# Designing an antibody Fv against TusB

The target is TusB, a subunit of a sulfurtransferase complex, from Methylococcales.

Target sequence: MGVLHLVSRSPGESLALAQCLERAGASDAVLLLEGGVYAAIKDSVLAPKLAGSMQCVTIHALAPDLRARGIAAEEVIAGVVLIEYEGFVELSILHNPIISWS

The site spans helices, strands and loops, and mixes hydrophobic side chains with acidic ones and exposed backbone. The binder is an antibody Fv, with its heavy and light chains each numbered sequentially rather than by an antibody convention.

Starting design: VH: QVQLQESGPGLVKPSETLSLTCAVSGYSISSSPGWGWIRQPPGKGLEWIGSIYYNEITFYNPSLKSRVTISVDTSKNQFSLKLSSVTAADTAVYYCAGLKKELRLFDNWGQGTLVTVSS VL: QSVLTQPPSVSAAPGQKVTISCSGSSSNLEYRQVSWYQQLPGTAPKKLIYDNSKRPSGIPDRFSGSKSGTSATLGITGLQTGDEADYYCGTFLNLGDKVFGGGTKLEIK

The two are predicted to dock like this:
Amino acid sequence: MGVLHLVSRSPGESLALAQCLERAGASDAVLLLEGGVYAAIKDSVLAPKLAGSMQCVTIHALAPDLRARGIAAEEVIAGVVLIEYEGFVELSILHNPIISWS
Amino acid sequence: QVQLQESGPGLVKPSETLSLTCAVSGYSISSSPGWGWIRQPPGKGLEWIGSIYYNEITFYNPSLKSRVTISVDTSKNQFSLKLSSVTAADTAVYYCAGLKKELRLFDNWGQGTLVTVSS
Amino acid sequence: QSVLTQPPSVSAAPGQKVTISCSGSSSNLEYRQVSWYQQLPGTAPKKLIYDNSKRPSGIPDRFSGSKSGTSATLGITGLQTGDEADYYCGTFLNLGDKVFGGGTKLEIK
Repeated sequence: MGVLHLVSRSPGESLALAQCLERAGASDAVLLLEGGVYAAIKDSVLAPKLAGSMQCVTIHALAPDLRARGIAAEEVIAGVVLIEYEGFVELSILHNPIISWS
Repeated sequence: QVQLQESGPGLVKPSETLSLTCAVSGYSISSSPGWGWIRQPPGKGLEWIGSIYYNEITFYNPSLKSRVTISVDTSKNQFSLKLSSVTAADTAVYYCAGLKKELRLFDNWGQGTLVTVSS
Repeated sequence: QSVLTQPPSVSAAPGQKVTISCSGSSSNLEYRQVSWYQQLPGTAPKKLIYDNSKRPSGIPDRFSGSKSGTSATLGITGLQTGDEADYYCGTFLNLGDKVFGGGTKLEIK
């Protein structure tokens, strides 16, 4: 199983997601959570890079964090998988190790 | 060419344990992220029973959780279902299926096996 | 109880188009990926659509899926008699909450 990458900061706050996407390999998963969910919006500065990365890695966003920020599911980049907290647990089961980027 | 085949008794008496095995061929069971069981009462819809992941962690439908055990036997390339204390309401076609993370739901289903609960 | 609601049946003539709805809630559908399964008589279900709108290899493009808000839709165009089947929506939910809709019987008349 591949690595689970956690990204909690928006592209406006940090280079975390950009650095994560440069390092993530085939079979890895990325979970955007907290402020990181802003990277998943269609207008995001990293939207093209996320779209390109989906060829190799699965990109996820935590639905509770989207809801807390008033982001509708329809505003999210196509191909980003929206998950609840229980989906986060499932990703943690399917991947090893888990790496946080900040 | 992954193939899944359910096996086990087709008739089970009330209050006893329903026990089924899913044999996996063409693929190592330990190479899949997980496996699951789904059932369908005659003429009715699909009901998820539970899933087991490669690290043997299990998750069960809350309505069945107290009666369900799912396990894996890597040496036989099989996984199994036990459902205890059965009643006529447990009469159904039972399917095993593989979980693929890329598709995020059950992929590759067995043919199904009918289990009837009757005296 | 998490429930995905589908009409019990739909019907249409060969060559026509139908849609099959799948209605849920913010907790079981709105922020979830929807899959669709076809179950031909006497057979196991087959995945028809995943991730709301994607087709597995071998599924013709006359099958389509969409999702908006708390509703998902399977569209079938160019209906053939071989499409007569039961159709189920399902969501990728949390680990203890994998849910199928009640199923829709498609009749070709």

All structures and effects on binding here are computed predictions, plausible but never measured. Each round mutates the baseline, the best design up to that point, and is compared with it.

## The third loops of both chains

Round 1 makes light p.Asn94Met in CDR-L3, where the asparagine rests against target Glu86. If this mutation goes ahead, the baseline is predicted to be the better binder by far, so it is dropped. The variant has no reliable placement on the target. A small polar amide may suit this acidic neighbor better than a long hydrophobic chain.

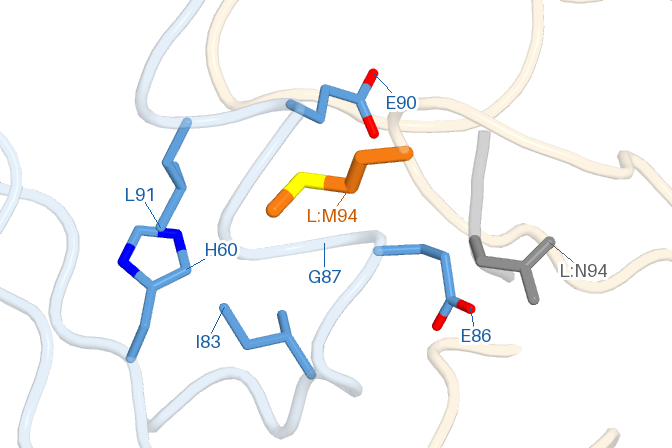
Light p.Asn94Met laid onto the baseline pose near target Glu86, Gly87 and Glu90, with the old side chain gray, the new one orange and the target blue. Dashes in these pictures mark polar contacts in a single prediction; only those that persist from model to model count as bonds in the text.

Round 2 combines heavy p.Ile57Val in CDR-H2 with heavy p.Glu102Gly and p.Arg104Tyr in CDR-H3. Ile57 lies against target Ile93, Glu102 has no steady partner, and Arg104 leans on target Val81. Predicted binding strength is far higher than for the baseline, and all three mutations are carried forward.

The pose shifts. Val57 now meets target Leu94, Gly102 grazes target Thr58, and Tyr104 lies against target Val81 and His60, hydrogen-bonding to the histidine. Heavy Leu103 reaches target Leu94 and light Tyr31 reaches target Ala72, while light Gln33 leaves target Val81. A ring with a polar tip plausibly suits the valine and histidine, but this round cannot apportion the credit.

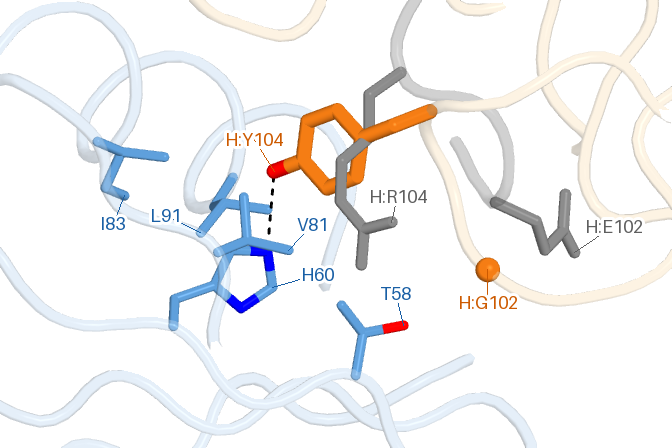
Heavy p.Arg104Tyr and p.Glu102Gly with target Thr58, His60 and Val81.

Round 3 introduces light p.Gly96Pro in CDR-L3, where the glycine backbone hydrogen-bonds to target Glu90. The mutant is expected to bind far less avidly than the baseline and is discarded. No dependable pose emerges. Proline has no backbone NH to offer a carboxylate and restricts the loop's shape, and either could explain the loss.

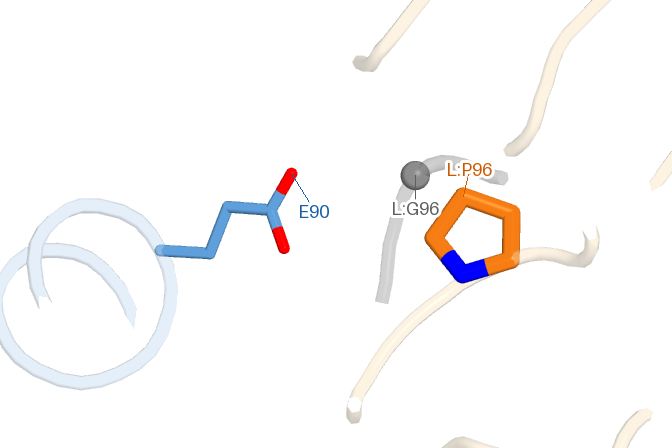
Light p.Gly96Pro beside target Glu90.

## Around the target's N-terminus and acidic patch

Round 4 tests heavy p.Tyr54Asn in CDR-H2. The tyrosine only brushes target Met1, Gly2, Ser27 and Leu94. The variant's predicted affinity comes out ahead, and it becomes the baseline. Asn54 hydrogen-bonds to the backbone of target Met1, and neighboring heavy Tyr53 settles against that methionine. A short amide apparently makes better use of the exposed backbone than a loosely placed ring.

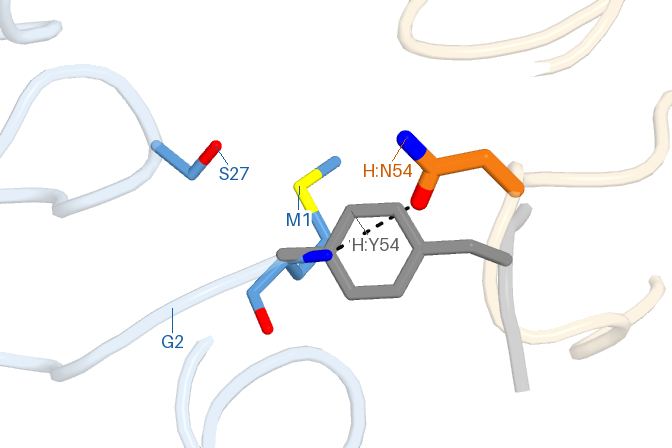
Heavy p.Tyr54Asn with target Met1, Gly2 and Ser27.

Round 5 applies light p.Asn94Met to this baseline, in which the asparagine hydrogen-bonds to target Glu86 and contacts both Glu86 and Glu90. The predicted change in binding is a large decrease, and asparagine stays. Again the complex cannot be modelled with confidence. Methionine cannot replace the amide as a hydrogen-bond donor, consistent with a polar preference here.

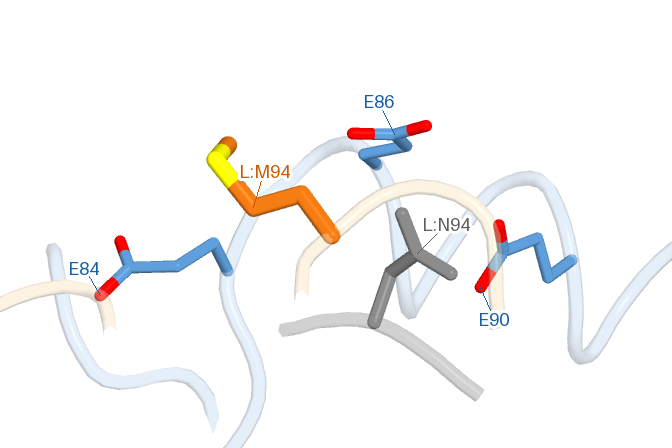
Light p.Asn94Met laid onto the baseline pose near target Glu84, Glu86 and Glu90.

## CDR-L1 and the heavy-chain loops

Round 6 joins heavy p.Phe59Tyr in CDR-H2 to light p.Tyr31Lys and p.Gln33Asp in CDR-L1. Phe59 contacts target Glu90, and Gln33 hydrogen-bonds to the backbone of target Val80 and Leu82. Tyr31 nestles among target Ala63, Leu66, Arg67, Ala72, Ala73 and Leu82, with a hydrogen bond to the Ile71 backbone.

With these mutations, the baseline is predicted to remain much the better binder, and none is kept. The variant finds no trustworthy pose. Lysine puts a charge in a largely hydrophobic pocket, and aspartate is shorter than glutamine and lacks its donor group, but the effects cannot be separated here.

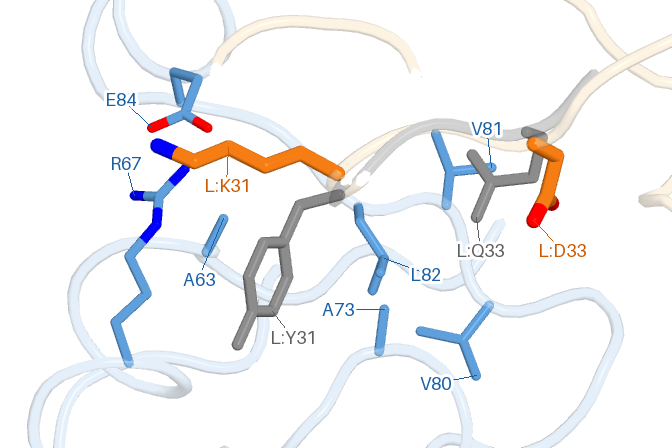
Light p.Tyr31Lys and p.Gln33Asp laid onto the baseline pose near target Ala63, Arg67, Val80 and Leu82.

Round 7 brings together heavy p.Tyr53Phe, heavy p.Gly102Trp and light p.Arg32His. Tyr53 covers target Met1 and Leu94, Gly102 skims target Thr58 and Val81, and Arg32 forms a salt bridge with target Glu84. Computed binding strength falls far below the baseline's, so the set is rejected. Its placement is uncertain. Histidine, short and mostly neutral, would probably forfeit the salt bridge, and tryptophan may crowd the interface, though no single cause is established.

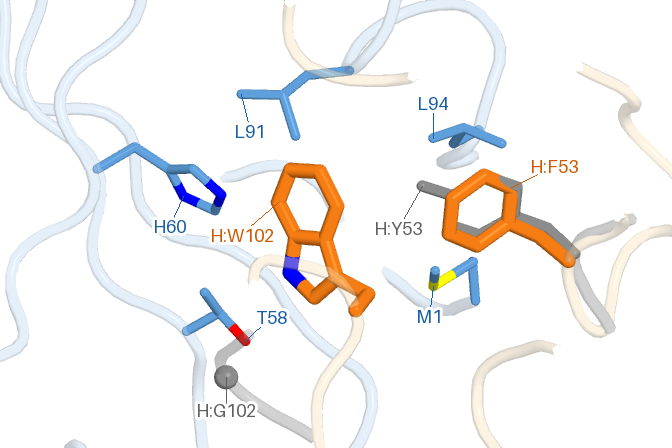
Heavy p.Gly102Trp and p.Tyr53Phe laid onto the baseline pose near target Met1, Thr58, His60 and Leu94.

Round 8 makes heavy p.Tyr53Arg, heavy p.Val57Pro and light p.Asn94Ile. Tyr53 lies on target Met1 and Leu94, Val57 on target Ile93 and Leu94, and Asn94 against target Glu86 and Glu90, hydrogen-bonding to Glu86. This mutant is predicted to bind much less avidly and is set aside. No convincing complex results. Another hydrophobic residue at light 94 fits the earlier losses, but a charge on a greasy patch or a proline in CDR-H2 could be equally responsible.

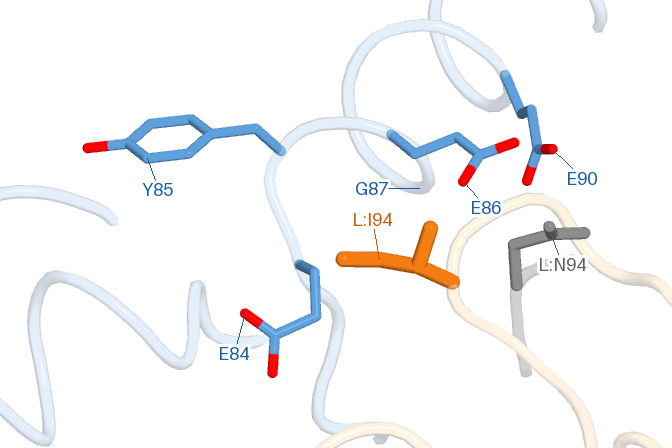
Light p.Asn94Ile laid onto the baseline pose near target Glu84, Glu86 and Glu90.

Round 9 tests heavy p.Leu103Asn in CDR-H3. In this baseline the leucine has no consistent target contact. The variant's modelled affinity comes out far behind, and leucine remains. No pose is well supported, and the baseline's contacts do not explain why. Leucine may help shape the loop, or its contact with target Leu94 in round 2 may matter even if intermittent.

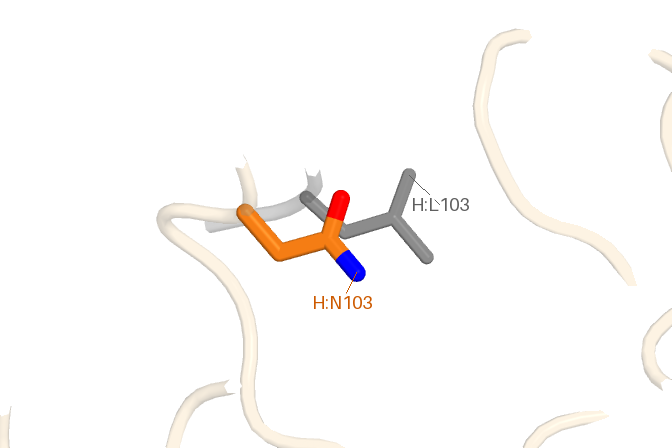
Heavy p.Leu103Asn, with no target residue close enough to be drawn.

Round 10 introduces heavy p.Gly102Gln, replacing a residue that just skirts target Thr58 and Val81. Essentially no change in binding is predicted, and the baseline keeps glycine. The glutamine finds no lasting partner, which suggests that this position can hold a flexible side chain without profiting from it.

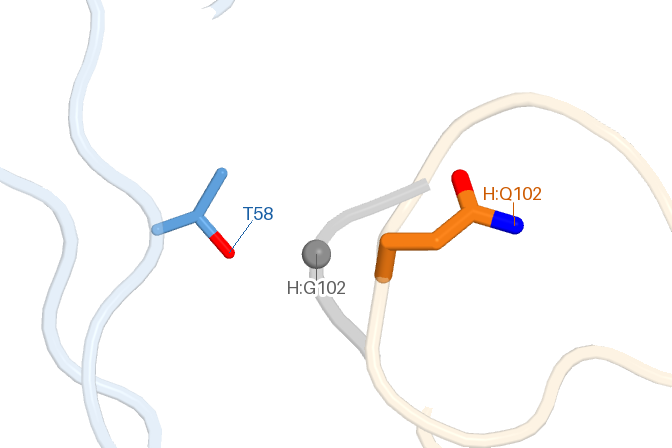
Heavy p.Gly102Gln near target Thr58.

## Beside target Glu90 and His60

Round 11 makes light p.Gly96Ser, where the glycine now has only a glancing contact with target Glu90. With this mutation, the baseline is predicted to be outperformed, so serine is carried forward. Ser96 hydrogen-bonds to Glu90 through both backbone and side chain, and light Gln33 regains contact with target Val81. Unlike proline, serine keeps the backbone NH, and its added hydroxyl probably helps hold the carboxylate.

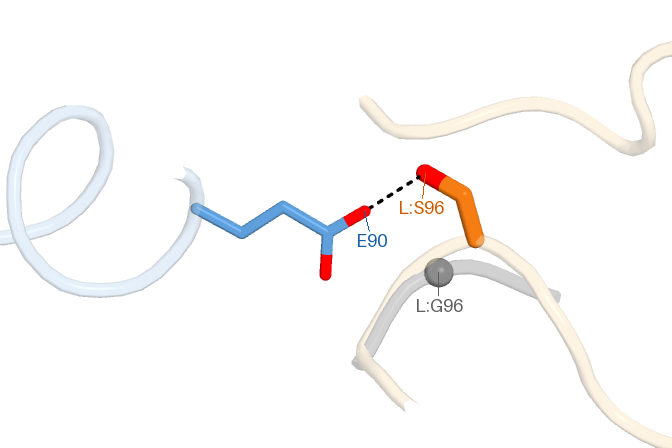
Light p.Gly96Ser beside target Glu90.

Round 12 tests heavy p.Tyr104Phe. The tyrosine rests on target His60 and Val81 and hydrogen-bonds to His60. Predicted binding strength is far lower than for the baseline, and tyrosine is retained. Phe104 keeps Val81 but loses His60 altogether. Heavy Asn55 parts from target Met1 and heavy Leu103 from target Leu94, while heavy Val57 gains target Ile93 and light Leu95 gains target Leu94. Since only a hydroxyl is removed, its bond to His60 probably helps position the wider interface.

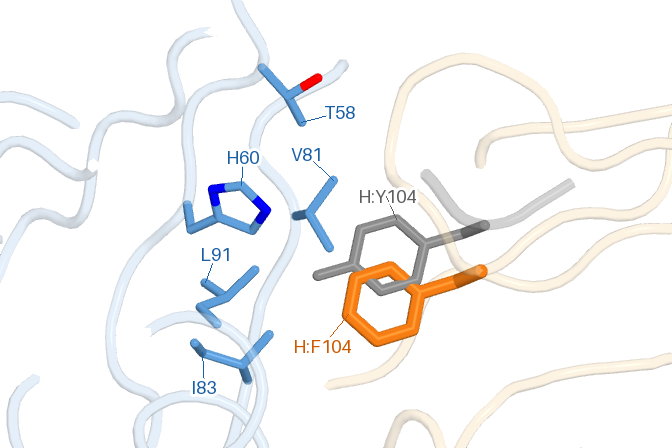
Heavy p.Tyr104Phe with target Thr58, His60 and Val81.

## The light-chain contact around target Ala73

Round 13 introduces light p.Glu30Ala in CDR-L1, where the glutamate hardly reaches target Ala73. The mutant is expected to bind far less avidly than the baseline and is not kept. Alanine makes the same faint contact, so local interactions do not explain the result. Farther away, heavy Asn55 loses target Met1 and its hydrogen bond to the target Leu94 backbone, and heavy Leu103 also leaves Leu94. Heavy Val57 gains target Ile93, while light Asn94 contacts target Glu86 and bonds to the Gly87 backbone. An indirect effect on the Fv's orientation is possible.

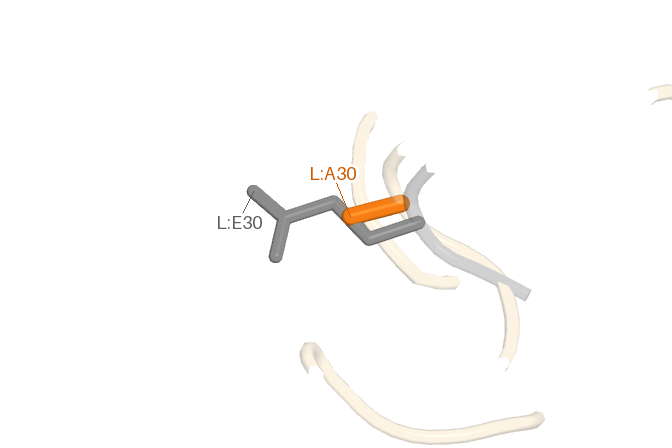
Light p.Glu30Ala, with no target residue close enough to be drawn.

Round 14 makes light p.Tyr31Lys alone. The tyrosine still fills the pocket running from target Ala63 to Leu82 and bonds to the Ile71 backbone. The variant's predicted affinity trails the baseline's by a wide margin, and it is rejected. It has no credible pose. This mutation is therefore enough to disrupt the modelled complex, probably because lysine lacks the ring's broad surface and brings positive charge near target Arg67.

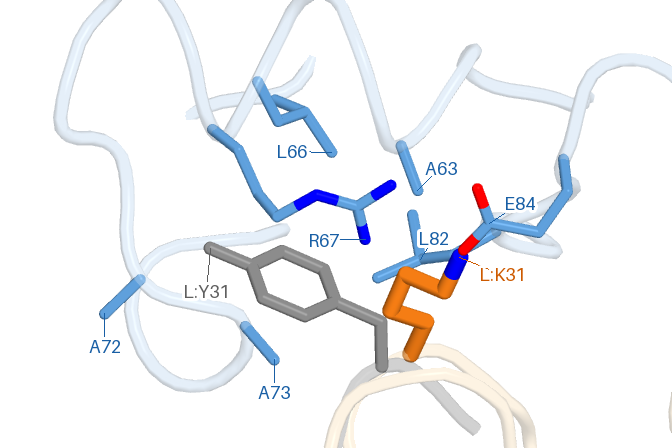
Light p.Tyr31Lys laid onto the baseline pose among target Ala63, Leu66, Arg67, Ala72, Ala73 and Leu82.

Round 15 combines light p.Tyr31Trp, p.Asp51Asn and p.Phe92Trp. Tyr31 occupies the same pocket, Asp51 in CDR-L2 grazes target Gly79, and Phe92 in CDR-L3 contacts target Val81. The predicted change in binding is a decrease, and the baseline stands. Trp31 preserves the pocket contacts but loses the Ile71 hydrogen bond, Asn51 sits more firmly against Gly79, and Trp92 still meets Val81. The missing bond is a plausible cause, although the other mutations may contribute.

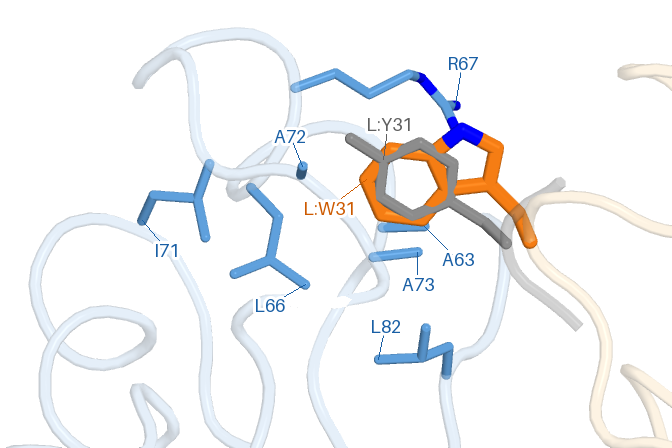
Light p.Tyr31Trp among target Ala63, Leu66, Arg67, Ile71, Ala72, Ala73 and Leu82.

## The interface as a whole

The best design is the baseline from round 11, carrying heavy p.Tyr54Asn, p.Ile57Val, p.Glu102Gly and p.Arg104Tyr with light p.Gly96Ser. Its interface is modelled with confidence, and it is predicted to bind far better than the starting design.

Final design: VH: QVQLQESGPGLVKPSETLSLTCAVSGYSISSSPGWGWIRQPPGKGLEWIGSIYNNEVTFYNPSLKSRVTISVDTSKNQFSLKLSSVTAADTAVYYCAGLKKGLYLFDNWGQGTLVTVSS VL: QSVLTQPPSVSAAPGQKVTISCSGSSSNLEYRQVSWYQQLPGTAPKKLIYDNSKRPSGIPDRFSGSKSGTSATLGITGLQTGDEADYYCGTFLNLSDKVFGGGTKLEIK

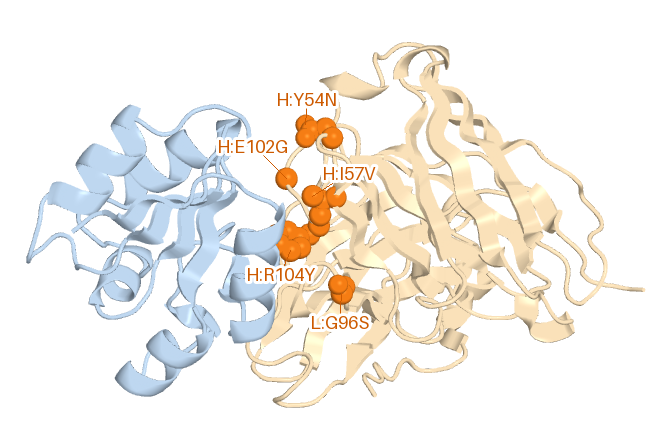
The whole final complex, with the target pale blue, the binder pale orange and side chains that differ from the start as orange spheres.

The predictions favor tyrosine at two anchors, where a ring supplies packing and the residue also makes a hydrogen bond. Light Tyr31 fills the pocket beside target Leu66 and Arg67 and bonds to the Ile71 backbone, while heavy Tyr104 bridges target His60 and Val81.

Near target Glu86 and Glu90, they favor small polar residues: asparagine at light 94 and serine at light 96. Target Met1 and Leu94 take hydrophobic cover from heavy Tyr53, Val57, Phe59 and Leu103, with heavy Asn54 and Asn55 bonding to their backbone. Light Arg32 pairs with target Glu84 and light Gln33 bonds to the target Val80 backbone, though neither was tested alone.

The predictions disfavor lysine at light 31, methionine at light 94, proline at light 96 and phenylalanine at heavy 104. Heavy 102 accepts glycine or glutamine. Sparse contact does not make a position free to change, however: both light p.Glu30Ala and heavy p.Leu103Asn sharply reduce predicted binding.